# Tuning a minibinder for a Clostridium Spo0A-like protein

The target was a Spo0A-like protein from Clostridium, or possibly one domain of it.

Target sequence: MDKGQDKVIKFYIENSIEIGEFSLEKEVNELLSEFITPYKRSFEAIKIGVILLVNNIEYRNKATKLYEKIAEILDSTYSSIYRSIRYSLDVAYWQGRLKNKSIGEYKFIEPQTKPTPFEFMNMIREQISTKMNRCFVAKSKALKGGDVIG

Starting binder: MLDSIIKKIKAIKETASPSNKIRLENLELFAEMADQQAKAGAKKGSKEEIADALEFLKKLFKNAKNKLQGENKEEIQELIKEIEAEIKKVKAQ

The two are predicted to dock like this:
Amino acid sequence: MDKGQDKVIKFYIENSIEIGEFSLEKEVNELLSEFITPYKRSFEAIKIGVILLVNNIEYRNKATKLYEKIAEILDSTYSSIYRSIRYSLDVAYWQGRLKNKSIGEYKFIEPQTKPTPFEFMNMIREQISTKMNRCFVAKSKALKGGDVIG
Amino acid sequence: MLDSIIKKIKAIKETASPSNKIRLENLELFAEMADQQAKAGAKKGSKEEIADALEFLKKLFKNAKNKLQGENKEEIQELIKEIEAEIKKVKAQ
């Protein structure tokens, strides 16, 4: 059994958040798939980074620490992780996958609006956190309103 | 209204085991979301919205407590009592 896979499985189990139909890993996976090709190593690195940013406020302004943690989880190095993520964003941008798209209020309309890897992950994190908060509100009301429907 | 509870979770996290720390981080996140909802309710004058946030937070804390080990379990139980007290205050108004 690959020790890197054990760390990844443990990470997802320990960092899971479920609120009604909201599932953190699923939501991040779906949103990222709009921009980055699934099944690449960099896709998983970005997903782990976003989940860390959602769950751990300490990483939201500490890019180096974030990349170090991603590298630890994936049994890799800071340099390899950073360059892998940067390359994938450059490819997505060059292929036009970011053009005329948005993440919440952020728009990728022109070349000069290409985000850094850290900015991109935080843009995704902000959209996920917004959806999570909406699901929290809806679920808190459903605990009361569910009896009305049933 | 949840500032005290959030502050206590942060303090509890500082000495928690790695596995308990992850669960406490989730509880801190939930408490922050409930605090935002409760503040929105207070701004509207909606005691119902405040109580909804606190009741849901209580359920989440109870679920998490069952998975915590050692002294953190008791510390979270005390926070559950604080949430219950806040619910009573809101409903009494």

All structures and binding outcomes here were predicted by a model, and experiments might show otherwise.

## 1. M33I and D52N

The first candidate combined M33I in the binder's helix 2 with D52N in helix 3, and the model judged it less likely to bind than the start. Neither design could be placed reliably on the target, so contacts offered no explanation. The start remained the running best.

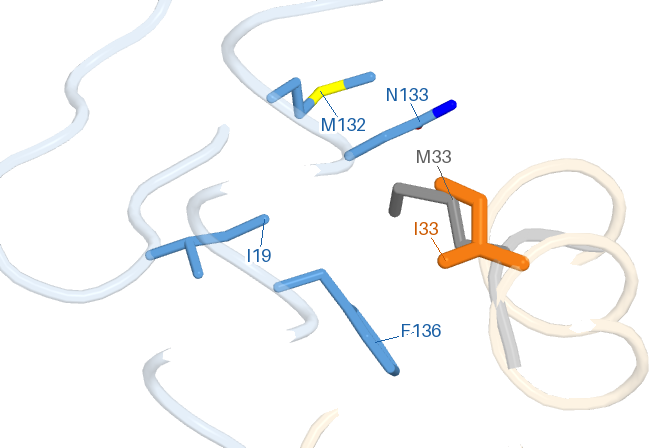
M33I with target I19, M132, N133 and F136, showing the old side chain in gray, the new one in orange and target residues in blue. Here and below, any dashes link polar atoms that lie close in one sampled model; the text counts only contacts that most of the models share.

## 2. I22V and N26Q

I22V and N26Q, both in helix 2, made predicted binding far more likely. A well-defined complex emerged, with binder Q26 hydrogen bonding to target N55 and the backbone of target S16, while binder V22 grazed target E14 and N15. Glutamine carries asparagine's amide one carbon farther out, which may have brought those partners within reach, although neither substitution was tested alone. This candidate became the running best.

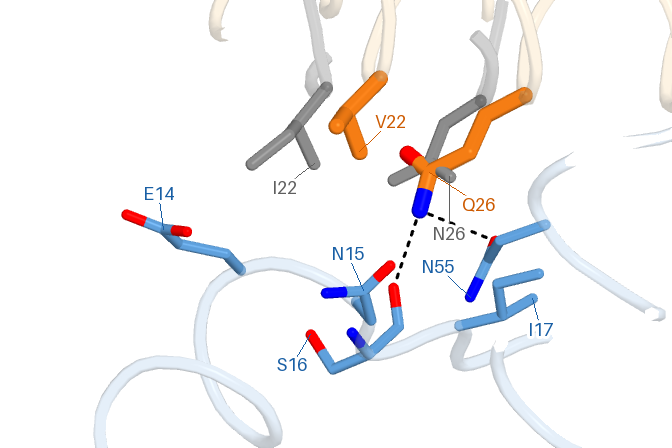
N26Q and I22V with target E14, N15, S16, I17 and N55.

## 3. L29Y and F56V

With L29Y in helix 2 and F56V in helix 3, the design was far less likely to bind, by the model. Binder L29 had rested against target M132, and binder F56 against target F136, K139, S140 and L143. The candidate had no dependable placement. Valine may have been too small for its patch, or tyrosine too bulky for its own. Both were dropped.

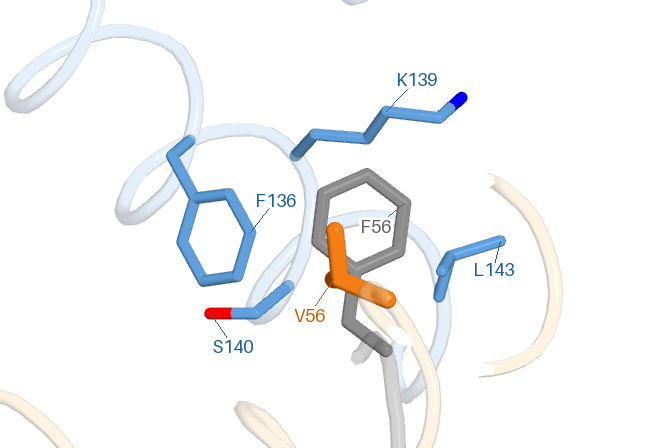
F56V with target F136, K139, S140 and L143.

## 4. F56P

F56P alone sharply lowered the modelled likelihood of binding and was discarded. It removed the ring that had covered target F136 and L143, and no clear complex formed. Proline also lacks the backbone hydrogen that helices use for bonding, so it may have distorted the binder's helix 3.

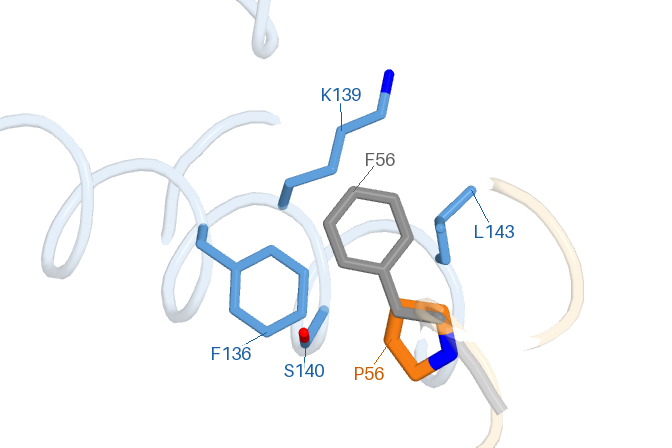
F56P with target F136, K139, S140 and L143.

## 5. Q36L

The model found Q36L, in helix 2, about as likely to bind as the running best. Binder Q36 had only brushed target N133, and leucine found no lasting partner, suggesting a peripheral position. Binder K59 gained contact with target L143 without evident benefit, and Q36 was retained.

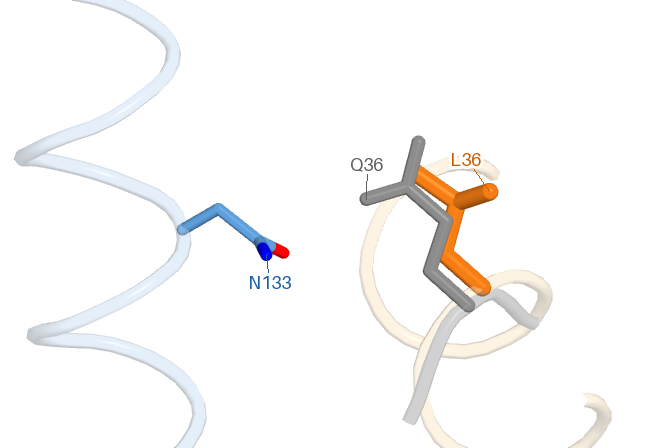
Q36L with target N133.

## 6. Q26L and L29N

Pairing Q26L with L29N in helix 2 made binding much less likely in the model. Leucine could not supply the glutamine side chain's hydrogen bonds around target S16 and N55, while asparagine put a polar group where the binder had met hydrophobic target M132. Either could explain why the binder lost its defined position, and neither was kept.

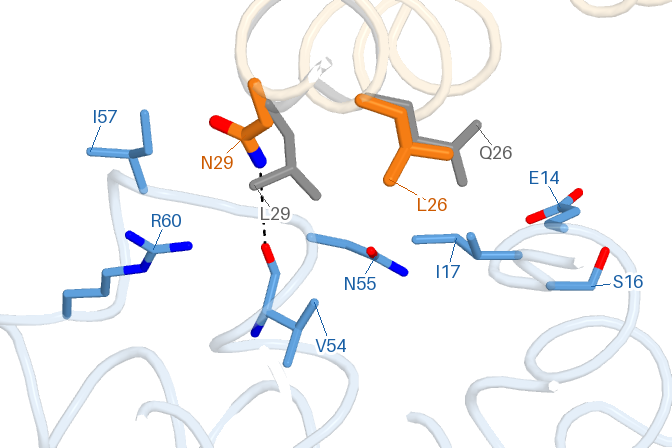
Q26L and L29N with target S16, I17, V54 and N55, among others.

## 7. A34L and E49D

A34L in helix 2 and E49D in helix 3 gave a candidate predicted to be far less likely to bind. Binder A34 had sat against target F136, whereas binder E49 had only skimmed target K141. Crowding by the larger leucine seemed plausible, but the paired substitutions and uncertain structure left the cause open. The running best stood.

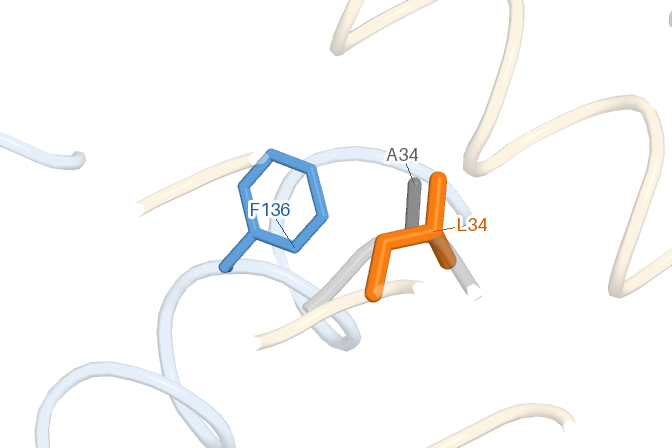
A34L with target F136.

## 8. A11E and L29M

A11E in helix 1 and L29M in helix 2 gave a candidate predicted to be more likely to bind. Binder position 11 had no persistent target contact before or after. Position 29 exchanged target M132 for target V54, perhaps because flexible methionine fitted that hydrophobic surface differently. This made L29M the likelier contributor, though it was not isolated. Both entered the running best.

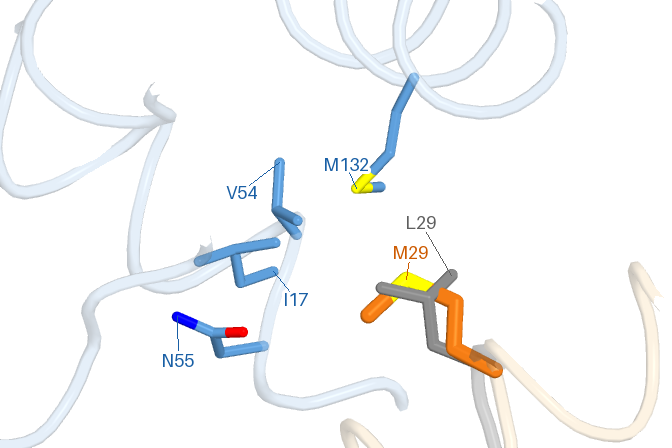
L29M with target I17, V54, N55 and M132.

## 9. Q26M and F56R

Q26M in helix 2 and F56R in helix 3 left the design far less likely to bind, according to the model. Methionine lacked the amide that had bonded to target S16 and N55. Arginine brought positive charge to a largely hydrophobic patch that included the like-charged target K139. Either might have caused the loss of a reliable complex, and both were set aside.

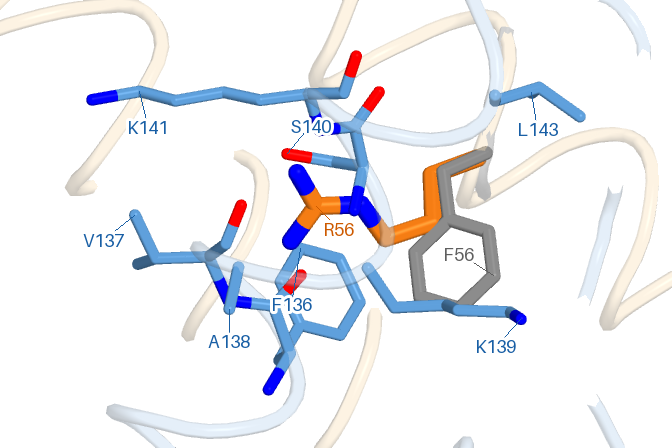
F56R, laid onto the earlier design's pose, with target residues including F136, K139, S140 and L143.

## 10. E25M

E25M in helix 2 left the predicted likelihood of binding essentially unchanged and was not adopted. Contact at this position shifted from target N55 to target N56, while binder M29 lost its packing against target V54. The glutamate's charge therefore seemed dispensable, although gains and losses may have cancelled.

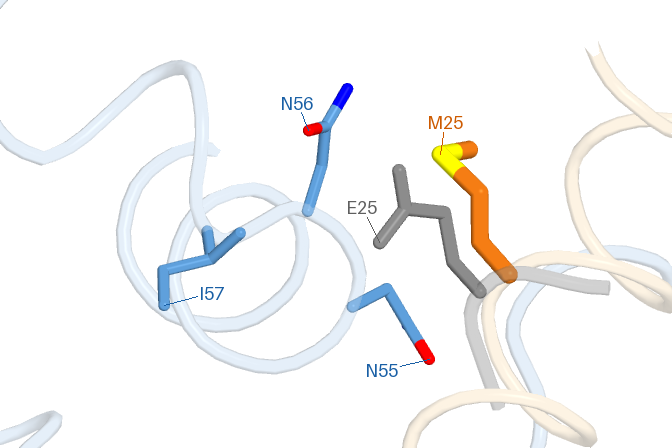
E25M with target N55, N56 and I57.

## 11. F56L

F56L in helix 3 made the design more likely to bind, by the model. Leucine kept phenylalanine's contacts with target F136, K139, S140 and L143, giving up target I19. Binder D52 gained contact with target S140, while binder E48 lost its packing and salt bridge with target K144. A somewhat smaller hydrophobic side chain may have let the helix settle more comfortably. F56L joined the running best.

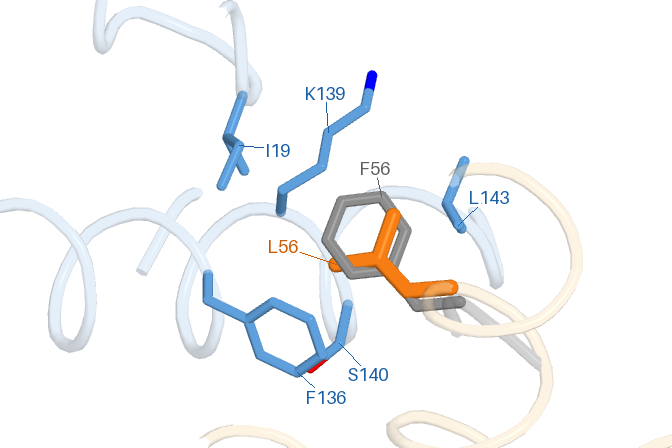
F56L with target I19, F136, K139, S140 and L143.

## 12. E48D and L60Y

The helix 3 pair E48D and L60Y lowered the modelled chance of binding. The shorter binder D48 lost a faint contact with target K144. Binder Y60 kept target F136 and added target I19, and binder F30 also reached F136, but binder R23 lost its hydrogen bond to the backbone of target E14. Extra packing may have come at the expense of polar alignment. Neither substitution was carried forward.

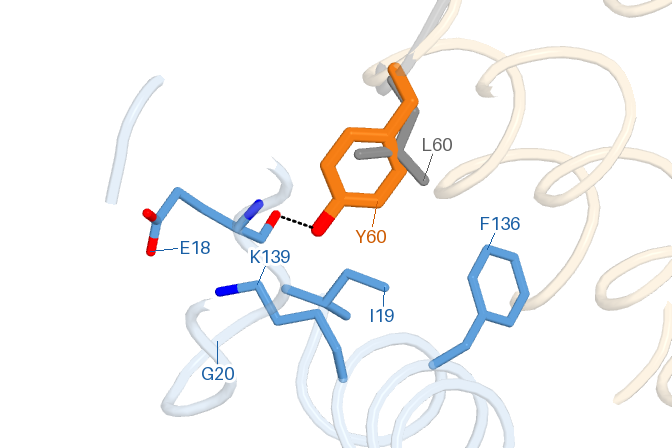
L60Y with target E18, I19, G20, F136 and K139.

## 13. E25L and L56S

After E25L in helix 2 and L56S in helix 3, predicted binding was far less likely, and the pair was rejected. Binder E25 had lain against target N55, N56 and I57, but the candidate could not be positioned with confidence. Since position 25 had tolerated methionine, suspicion fell on small, polar serine, which probably could not replace leucine against target F136 and L143.

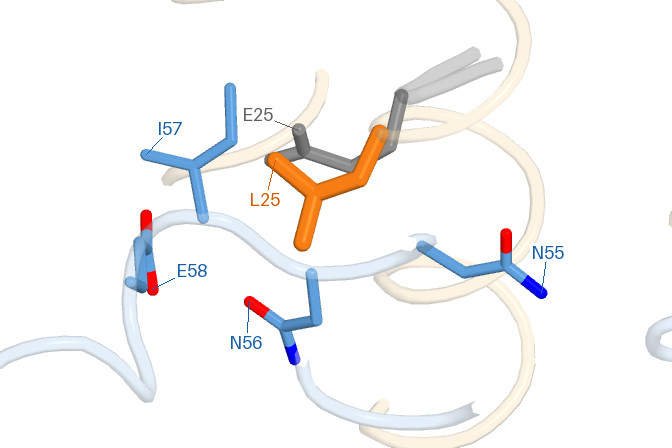
E25L with target N55, N56, I57 and E58.

## 14. M29D

On its own, M29D in helix 2 made the design much less likely to bind in the model. Methionine had packed against target V54, whereas aspartate yielded no trustworthy arrangement. Burying a short, charged side chain on a hydrophobic surface costs it favorable interactions with water, a likely explanation here. The running best kept M29.

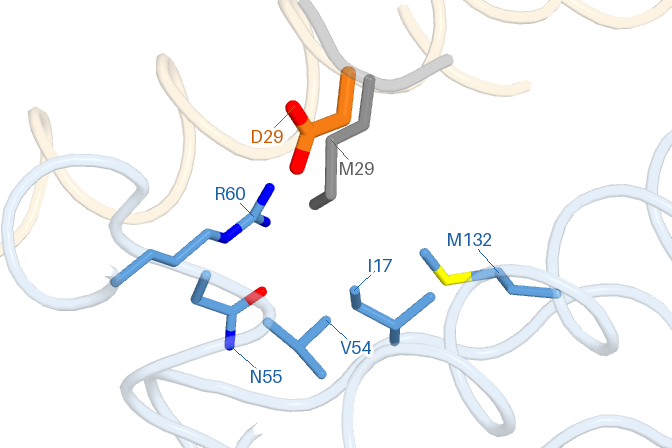
M29D with target I17, V54, N55, R60 and M132.

## 15. F30L and Q37F

For F30L with Q37F, both in helix 2, the model put the chance of binding far lower. Binder position 30 kept target I19 but lost I17. Position 37 kept target V137 and gained F136, but forfeited its hydrogen bond to target S140. Binder Q26 added a bond to the backbone of target N15, yet the losses apparently outweighed the gains. The substitutions' separate effects were unknown, and both were dropped.

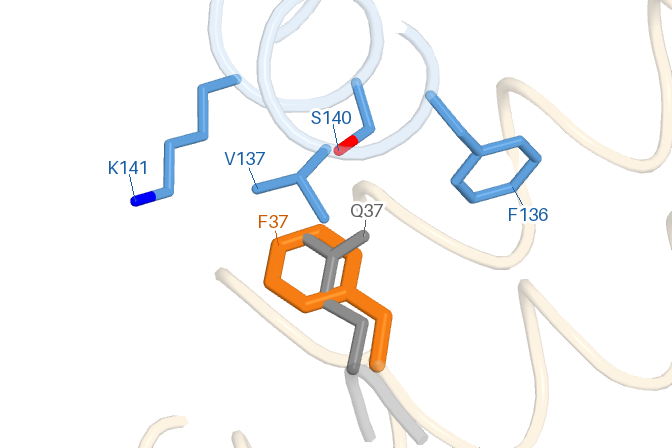
Q37F with target F136, V137, S140 and K141.

## 16. Q26R and M33Y

Q26R and M33Y in helix 2 produced a candidate far less likely to bind, by the model. Binder R26 preserved the hydrogen bonds to target S16 and N55 and added one to the target's E14 backbone. Binder Y33 still met target M132, N133 and F136 and bonded to the target's S129 backbone, while binder Q36 bonded to N133.

However, binder V22 lost target N15, and binder R23 lost its bonds to the backbone of target I13 and E14. The larger side chains may have displaced their neighbors, though the contacts did not fully explain so large a decline. The running best was unchanged.

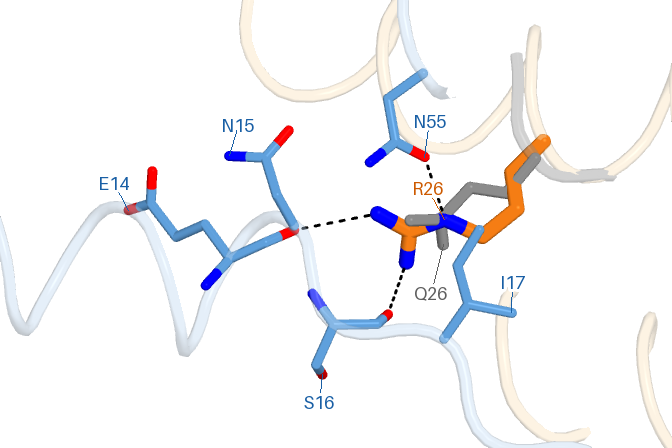
Q26R with target E14, N15, S16, I17 and N55.

## What the predictions favored

The best design carried A11E, I22V, N26Q, L29M and F56L. It had a confidently modelled interface and was predicted to be far more likely to bind than the start.

Final binder: MLDSIIKKIKEIKETASPSNKVRLEQLEMFAEMADQQAKAGAKKGSKEEIADALELLKKLFKNAKNKLQGENKEEIQELIKEIEAEIKKVKAQ

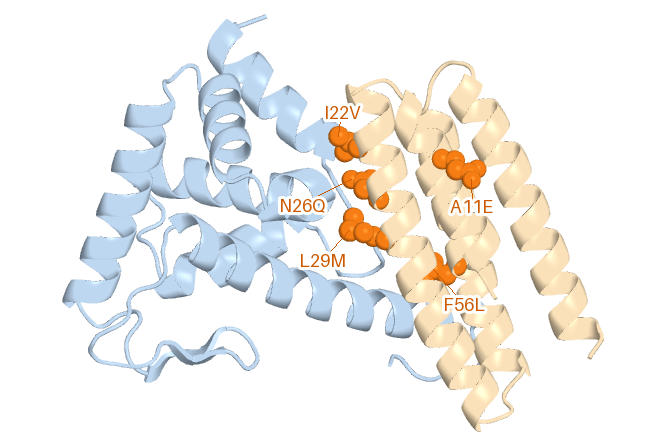
The final complex, with the target in pale blue, the binder in pale orange and side chains that differ from the start as orange spheres.

The predictions favored well-placed hydrogen bonds beside a hydrophobic center. On the polar side, binder Q26 bridged target S16 and N55, binder R23 engaged the backbone of target I13, E14 and S16, and the compact binder V22 met target N15 and N55. Farther along, binder Q37 bonded to target S140.

In the center, they favored methionine at binder position 29 against target V54, and leucine over phenylalanine at position 56 against target F136, K139, S140 and L143. Binder F30 covered target I17 and I19, while binder M33, A34 and L60 surrounded target F136, although these binder positions were only varied in paired substitutions. Binder positions 25 and 36 each tolerated a hydrophobic replacement.

The clearest things to avoid in the binder were aspartate at 29 and proline at 56. Paired substitutions also argued, less directly, against replacing Q26, putting small or charged residues at 56, and adding bulk around target F136, where extra contacts did not bring a better prediction.